# Designing a minibinder for pyridoxine/pyridoxamine 5'-phosphate oxidase

The target was bacterial pyridoxine/pyridoxamine 5'-phosphate oxidase.

Target sequence: MSMDSDAKSPFQTAELAFDDPFAAFSQWMEDARGAEPNDPNAMTLATASPSGVPSARIVLLRSVDAAEHPERGFVFFTNTESRKGVEIAANPQVALLFHWKSLGRQIRIEGKAIPVAVEEAESYFHTRPRISRLGARASDQSRPLPDRKTLQKRVEEEEARYPGDDIPRPAYWSGYRVTPTVIEFWQQMPFRLHDRLVFRRQGKNWGQEKLYP

Starting binder: GLDLSELDMDDPEDRERLLEELREVVANPEIFENFRPDDIDVYSEEGAMIYFILAKKNPENVPYFLRYLYGYTGGDEERAVEVVAEYYKEFS

In silico complex, binder last:
């Protein structure tokens, strides 16, 4: 294959050069929307118990706050009574990881998860399709999972209880804002060490440095 | 739209009708881009079952169920049809 010195995908040949980690994130998310086959906003959320026992699972990034937000961060919604919710309540230190294999890219985010405001959760819940809102109510996180007939009866009872569009948000359906202290951009480079650019919060500004893999 | 209460999942032609509807949902930017399954645990067995139960009763829910099912199976369309066939055996 005959390629010029700027050969492209799946390997990036341009070195990372960003001044603003939120602008960089926005650009890379936009690139991922064009390249990832499903759910480019899917991310691993890592949480830990108070004693430091880690756990992780996939959640979906809903939004990133605008520059004016005083606790500017990364927002996702979930069942707050799940293990992730219990762990965040006791230990708010979390990590987020995006892995866009099609682009040879990763983003790591470390920070503190804080609950979103109740009005924020109310506003978002009521934008969701009716089926999603009923589903959220029917999924009450019972353990163990009931048999199929019990599950079917529960779902049918919720649908019958709320025949219109006025479906109340269950209290456990809410979200978290991860306010970052570290944001790292990693990209695969052909025939070279992979490129890593790390931003560390310094008050309202971000210090940056390049790291070797 | 497709009415799940009228399909016979032992009939290969009805399985093909379901597969075609799934493909139309995937190709529809309003459904695929505007629906995100963040109201239940991300792509769980419980979620897929709940959405199936609701969709079987009301055809208007079918596109949302199929969108969820597509995510649940990681985009494996043939597996998605098999999951529906399994649910027909498990739910009335």
């Amino acid at each position: 294959m005959s390629m010029d010195s700027d050969a492209k995908s799946p390997f990036q040949t341009a070195e990372l050069a960003f001044d603003d980690p939120f602008a960089a994130f926005s650009q890379w998310m936009e690139d991922a929307r064009g390249a990832e086959p499903n759910d480019p906003n899917a991310m691993t959320l890592a949480t830990a118990s108070p004693s430091g026992v880690p756990s992780a699972r996939i959640v979906l990034l809903r939004s990133v706050d605008a520059a004016e937000h005083p606790e500017r961060g990364f927002v996702f919604f979930t069942n707050t009574e799940s293990r992730k919710g219990v762990e965040i309540a006791a230990n708010p230190q979390v990590a987020l990881l995006f892995h866009w294999k099609s682009l040879g890219r990763q983003i790591r985010i470390e920070g503190k998860a804080i609950p979103v405001a109740v009005e924020e959760a109310e506003s978002y819940f009521h934008t969701r399709p009716r089926i999603s809102r009923l589903g959220a109510r029917a999924s009450d996180q019972s353990r163990p999972l009931p048999d199929r007939k019990t599950l079917q009866k529960r779902v049918e009872e919720e649908e019958a209880r709320y025949p219109g569009d006025d479906i109340p948000r269950p209290a456990y359906w809410s979200g978290y804002r991860v306010t970052p202290t570290v944001i790292e951009f990693w990209q695969q480079m052909p025939f070279r060490l992979h490129d890593r650019l790390v931003f560390r919060r310094q008050g309202k500004n971000w210090g940056q440095e390049k790291l070797y893999p | 739209g497709l009415d799940l209460s009228e399909l016979d999942m032992d009939d290969p032609e009805d399985r093909e009708r379901l597969l075609e509807e799934l493909r139309e949902v995937v190709a529809n930017p309003e459904i695929f881009e505007n629906f995100r399954p963040d109201d239940i645990d991300v792509y769980s067995e419980e979620g897929a079952m709940i959405y199936f139960i609701l969709a079987k009763k009301n055809p208007e829910n079918v596109p949302y169920f199929l969108r969820y099912l597509y995510g649940y199976t990681g985009g494996d369309e043939e597996r998605a049809v098999e999951v529906v066939a399994e649910y027909y055996k498990e739910f009335s």

Nothing was tested at the bench, so every structure and outcome here is a prediction.

## Design 1: Binder positions 38 and 51

We begin with aspartate 38 to glutamate and tyrosine 51 to phenylalanine, which came out level with the starting design in the prediction. In a binder loop, the longer Glu38 lost salt bridges to the target's Arg62 and Arg128 but still hydrogen-bonded to Tyr124. On helix 2, Phe51 kept its ring against the target's Ile131, suggesting that the lost hydroxyl bond to Ser132 was dispensable.

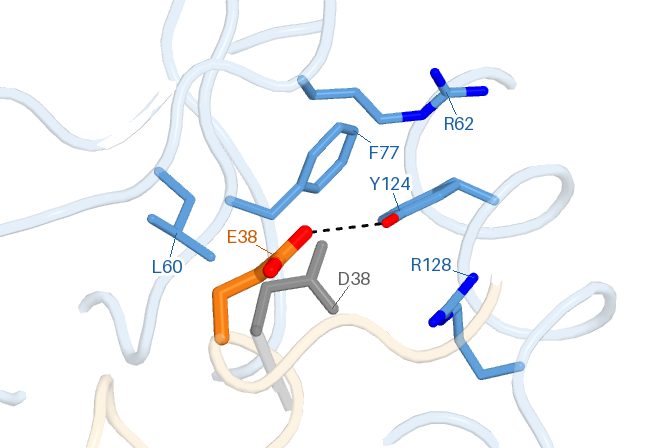
Aspartate 38 to glutamate near the target's Arg62, Tyr124 and Arg128, with the old side chain gray, the new one orange and target residues blue. The close-ups each come from a single predicted structure, whose polar contacts are dashed; the text counts only contacts that most of the models share.

## Design 2: Binder positions 61, 74 and 92

Asparagine 61 to tryptophan, glycine 74 to lysine and serine 92 to glutamate were computed to be neutral together. The large ring on helix 3 extended contact from the target's Ile131 to Arg130 and Leu134. Lys74 found no lasting partner, and Glu92 kept a backbone bond to the target's Gln152. Contacts lost elsewhere may have offset the extra packing.

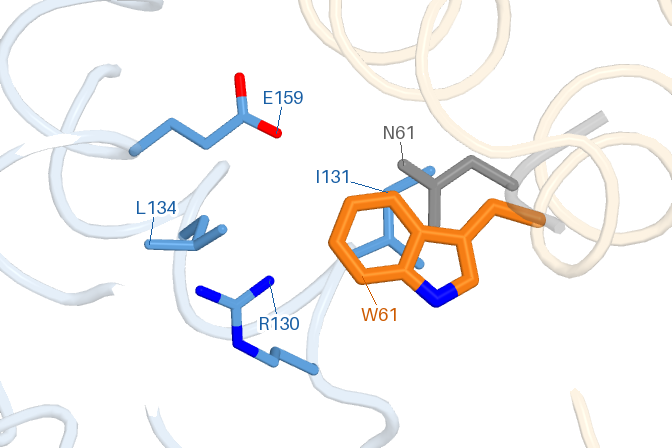
Asparagine 61 to tryptophan beside the target's Arg130, Ile131 and Leu134.

## Design 3: Binder positions 32 and 54

Phenylalanine 32 to tyrosine with leucine 54 to phenylalanine came out behind in the prediction. Loop position 32 made little contact either way. On helix 2, Phe54 met the same target residues as leucine: Ile131, Leu134, Val155 and Glu159. A ring may have fitted this largely hydrophobic patch less well, though the contacts alone did not show why.

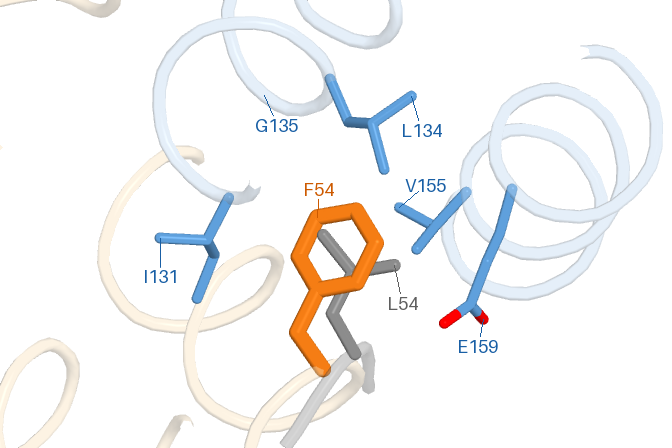
Leucine 54 to phenylalanine among the target's Ile131, Leu134, Val155 and Glu159.

## Design 4: Binder positions 40 and 90

The prediction was essentially unchanged by isoleucine 40 to glutamine and glutamate 90 to glutamine. Loop residue 40 switched from the target's Ser139 to Thr78. On helix 4, Gln90 replaced a salt bridge to the target's Arg148 with a hydrogen bond, so a neutral partner seemed to suffice.

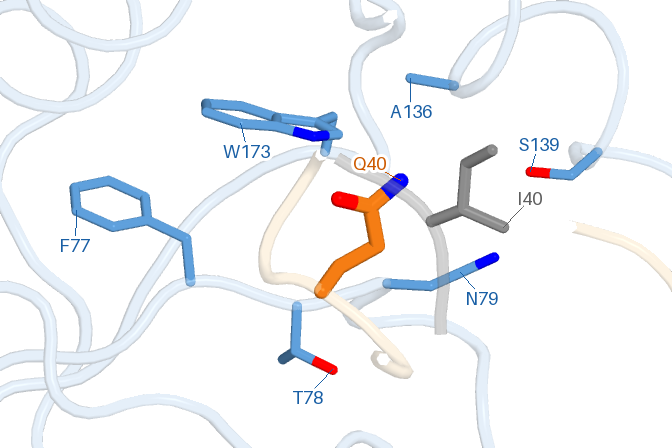
Isoleucine 40 to glutamine near the target's Thr78 and Ser139, with the old binder laid onto the new pose.

## Design 5: Binder positions 36 and 54

Arginine 36 to histidine plus leucine 54 to tyrosine was computed to be unfavorable. In the loop, His36 traded a salt bridge with the target's Asp39 for a hydrogen bond to Asn41. Tyr54 added a bond to the backbone of the target's Val155, while the binder's neighboring Ile53 lost contact with Leu151. Either mutation could have been responsible.

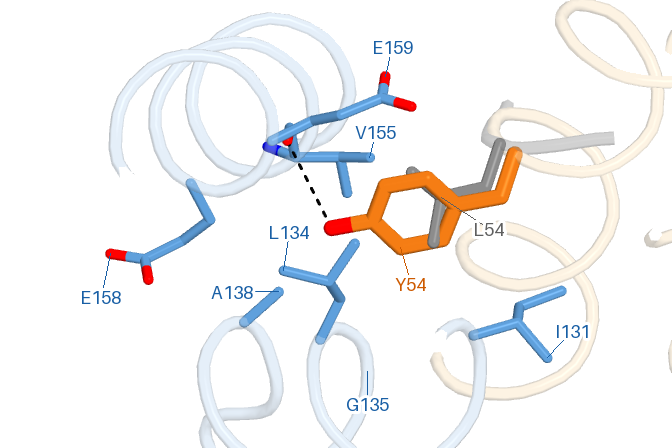
Leucine 54 to tyrosine near the target's Ile131, Leu134 and Val155.

## Design 6: Binder positions 46, 54 and 90

Next came glutamate 46 to aspartate, leucine 54 to phenylalanine and glutamate 90 to aspartate, which finished behind in the prediction. Shortened, Asp46 on helix 2 no longer reached the target's Ser139 or Arg154, whereas Asp90 still paired with Arg148. Phe54 again found no new partners. Three setbacks now shared a ring at 54, though it was never tested alone.

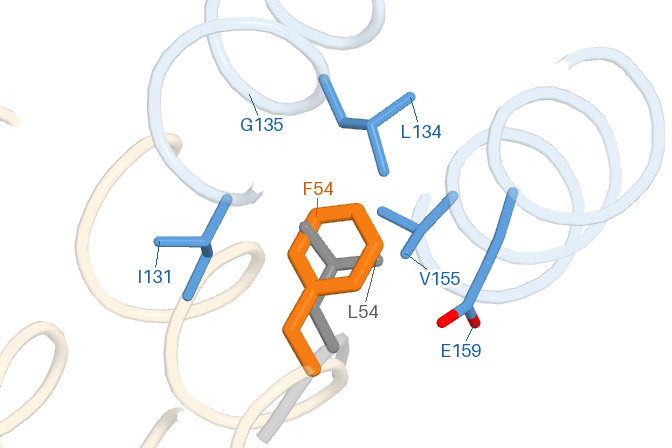
Leucine 54 to phenylalanine beside the target's Leu134, Val155 and Glu159.

## Design 7: Binder positions 36 and 39

Arginine 36 to proline and aspartate 39 to glycine produced a predicted tie. Pro36 gave up its salt bridge but lay against the target's Leu60, with a backbone bond to Arg62. Gly39, in the same loop, surrendered polar links to the target's Arg128, Ser132 and Trp173. A gain and a loss may have cancelled, and the starting design remained the current lead.

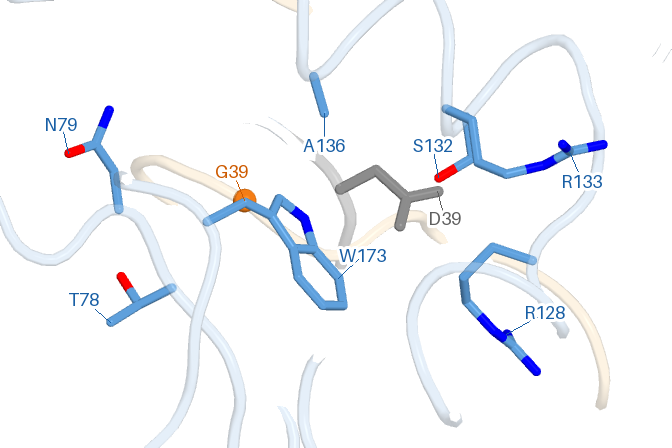
Aspartate 39 to glycine near the target's Arg128, Ser132 and Trp173.

## Design 8: Binder positions 32, 35 and 38

Phenylalanine 32 to tyrosine, phenylalanine 35 to valine and aspartate 38 to threonine were computed to make little difference. Tyr32 stayed peripheral, and the smaller Val35 left the target's Pro129. Uncharged Thr38 lost both salt bridges but formed a backbone bond to the target's Trp173. This loop seemed able to compensate by rearranging.

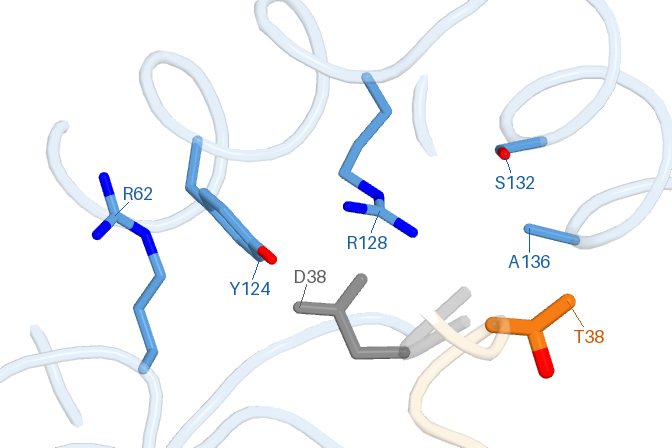
Aspartate 38 to threonine near the target's Arg62, Tyr124 and Arg128.

## Design 9: Binder positions 51, 67 and 91

With tyrosine 51 to glutamate, arginine 67 to glutamate and phenylalanine 91 to tryptophan, the design came out far behind in the prediction. Glu51 put a charge against the target's hydrophobic Ile131 and lost the Ser132 bond. On helix 3, Glu67 turned a salt bridge with the target's Asp39 into a meeting of like charges. Near the binder's end, Trp91 lost hold of the target's Arg148 and Gln152. All three plausibly contributed.

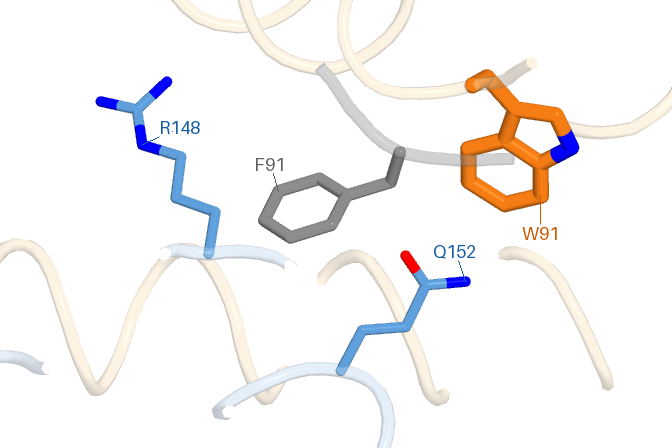
Phenylalanine 91 to tryptophan near the target's Arg148 and Gln152.

## Design 10: Binder positions 40 and 42

Isoleucine 40 to phenylalanine with valine 42 to tyrosine was computed to be favorable. Phe40 kept contact with the target's Ser139 and added Gly135, where the absence of a side chain can leave room for a ring. Tyr42 exchanged the target's Val59 for Asp39, Ala42 and Ile58, retained Leu60, and hydrogen-bonded to that aspartate. The larger loop residues probably filled the interface better, though their shares could not be separated. This design became the current lead.

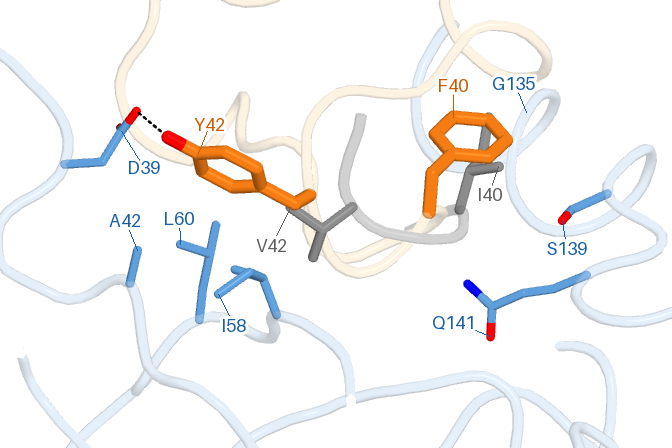
Valine 42 to tyrosine and isoleucine 40 to phenylalanine, with the target's Asp39, Ile58, Leu60, Gly135 and Ser139.

## Design 11: Binder positions 46 and 91

Glutamate 46 to arginine and phenylalanine 91 to aspartate came out behind the current lead in the prediction. Arg46 added bonds to the target's backbone at Arg143 and Pro144. Asp91 exchanged ring packing on the target's Arg148 and Gln152 for a salt bridge to Arg148. Polar bonds must displace water, so they may not have repaid the lost packing.

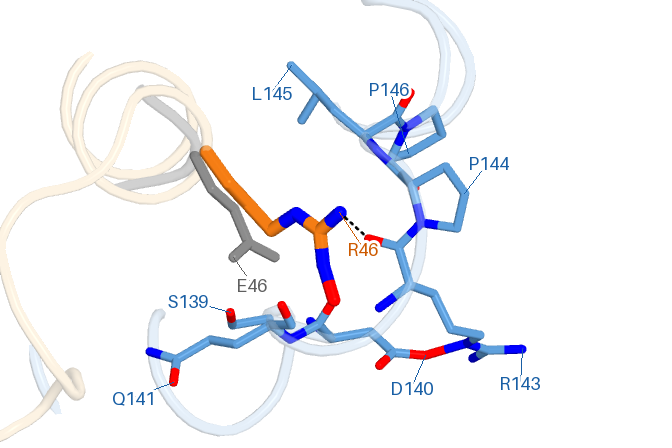
Glutamate 46 to arginine along the target's Asp140, Arg143, Pro144 and Leu145.

## Design 12: Binder positions 50, 57 and 61

Isoleucine 50 to tyrosine, lysine 57 to glutamate and asparagine 61 to glycine were computed to be strongly unfavorable. On helix 2, Tyr50 brought more bulk to the same target residues, Ala138, Leu151 and Val155. Glu57 lost contact with the target's Glu156, perhaps through repulsion. Gly61 only grazed the target's Ile131 and may have loosened its own helix.

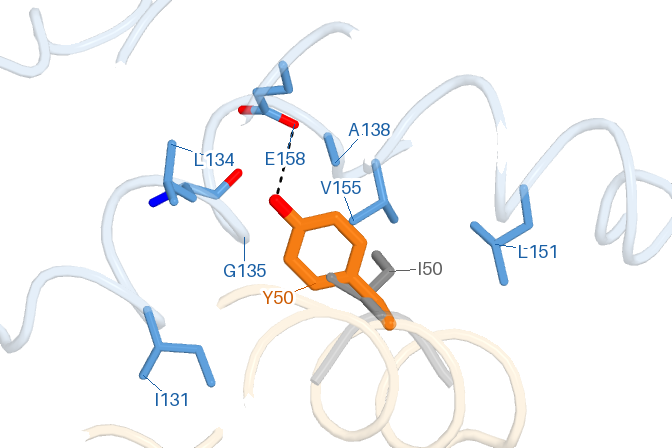
Isoleucine 50 to tyrosine among the target's Ala138, Leu151 and Val155.

## Design 13: Binder positions 42 and 90

The prediction put tyrosine 42 to arginine with glutamate 90 to glycine behind the current lead. Arg42 formed a salt bridge with the target's Asp39 but left Ala42 and Leu60, while Gly90 all but abandoned the target's Arg148. One new charge pair apparently could not cover both losses.

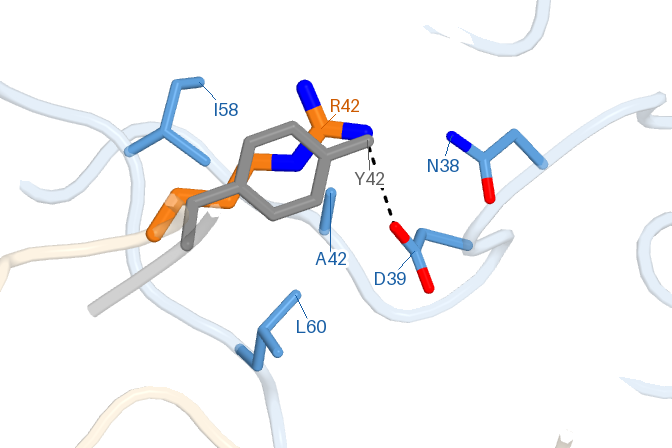
Tyrosine 42 to arginine near the target's Asp39, Ala42, Ile58 and Leu60.

## Design 14: Binder positions 31, 36 and 73

Isoleucine 31 to leucine, arginine 36 to proline and threonine 73 to valine came out ahead in the prediction. Neither 31, in the loop, nor 73, on helix 3, had a lasting target contact before or after. Pro36 packed against the target's Asp39 and Leu60, shifting its backbone bond from Arg128 to Arg62. The binder's Asn34 also reached the target's Tyr124 and Thr127. Proline may have steadied the loop, this time with the binder's Asp39 intact, although the other mutations could have helped. All three entered the current lead.

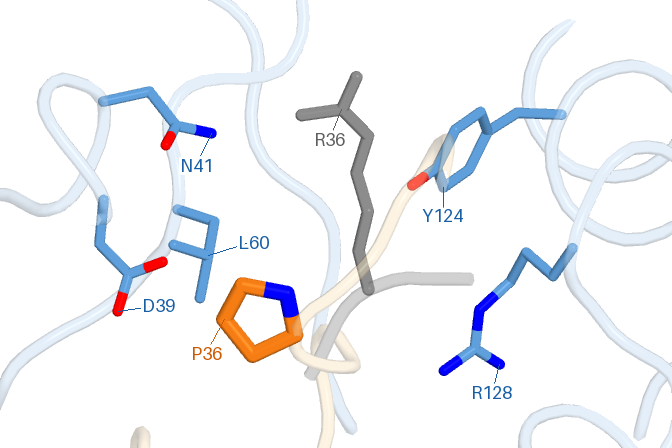
Arginine 36 to proline near the target's Asp39, Leu60 and Arg128.

## Design 15: Binder positions 33 and 51

Glutamate 33 to methionine plus tyrosine 51 to leucine was computed to be highly unfavorable. Loop residue 33 only brushed the target's Pro129 in either form. Leu51 still touched the target's Ile131 but lost the Ser132 bond. Since phenylalanine had been tolerated without that bond, the missing ring was the likelier cause.

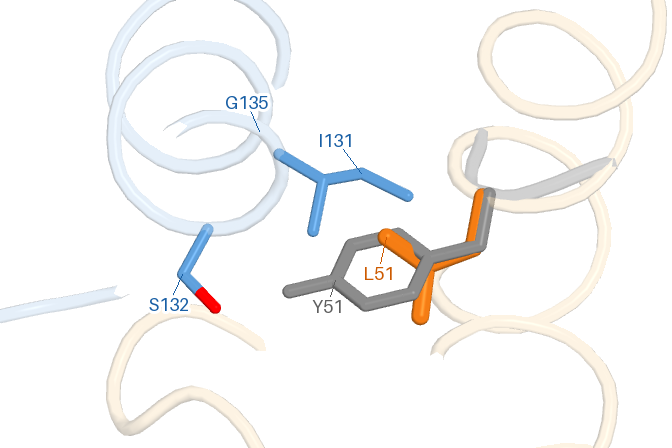
Tyrosine 51 to leucine beside the target's Ile131 and Ser132.

## Design 16: Binder positions 30, 36 and 49

Glutamate 30 to aspartate, proline 36 to aspartate and methionine 49 to alanine came out behind in the prediction. Loop position 30 stayed clear of the target. Asp36 lost contact with the target's like-charged Asp39, and its backbone bond returned to Arg128. On helix 2, Ala49 was too short to cover the target's Leu145, Arg148 and Leu151. A looser loop and thinner packing were both plausible costs.

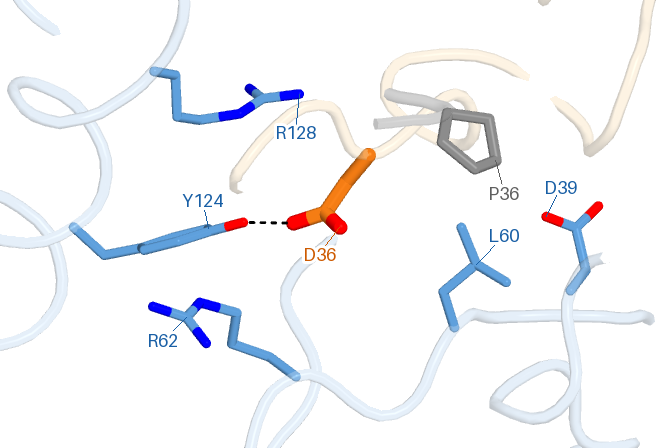
Proline 36 to aspartate near the target's Asp39, Leu60, Arg62 and Arg128.

## Design 17: Binder positions 38, 46 and 54

Aspartate 38 to glutamate, glutamate 46 to serine and leucine 54 to alanine fell far behind in the prediction. Glu38 kept both salt bridges this time. Ser46, however, lost its bonds to the target's Ser139 and Asp140, and Ala54 retained only Ile131 of four target partners. The two shortened helix residues were the likelier culprits.

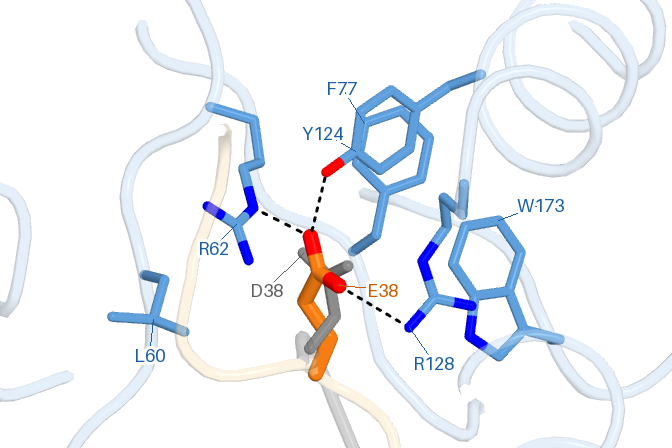
Aspartate 38 to glutamate among the target's Arg62, Phe77, Tyr124 and Arg128.

## What the predictions favored

Design 14 was the best overall and came out far ahead of the start in the prediction, with a confidently modelled interface. Its mutations introduced Leu31, Pro36, Phe40, Tyr42 and Val73.

Final binder: GLDLSELDMDDPEDRERLLEELREVVANPELFENFPPDDFDYYSEEGAMIYFILAKKNPENVPYFLRYLYGYVGGDEERAVEVVAEYYKEFS

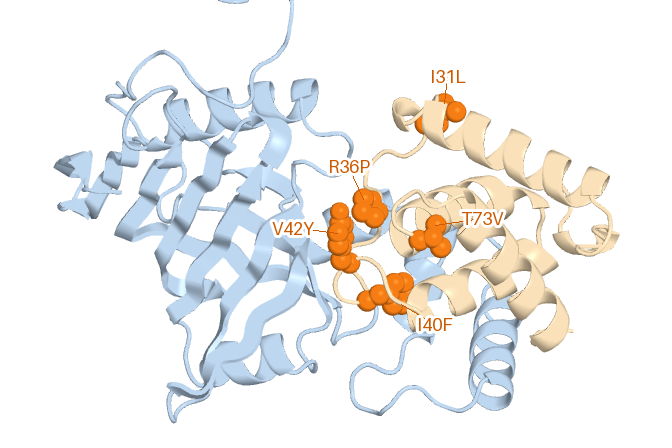
The final complex, with the target pale blue, the binder pale orange and side chains that differ from the start as orange spheres.

Because mutations always came in groups, each preference remained an inference. On helix 2, the predictions favored nonpolar, non-aromatic Met49, Ile50 and Leu54 against the target's Leu134, Leu151 and Val155, an aromatic ring at 51 against Ile131, and a full-length glutamate at 46 beside Ser139.

In the binder's preceding loop, they favored proline at 36, phenylalanine at 40 over the target's Gly135, and tyrosine at 42, which combined nonpolar packing with a hydrogen bond. The acids at 38 and 39 paired with target arginines but appeared replaceable. Elsewhere, the predictions favored keeping the binder's Lys57 and Arg67 facing target acids, with Phe91 and a polar residue at 90 against the target's Arg148.

The changes to avoid were rings at 50 or 54, trimming helix 2 side chains, placing acids opposite target acids, and trading aromatic packing for a salt bridge.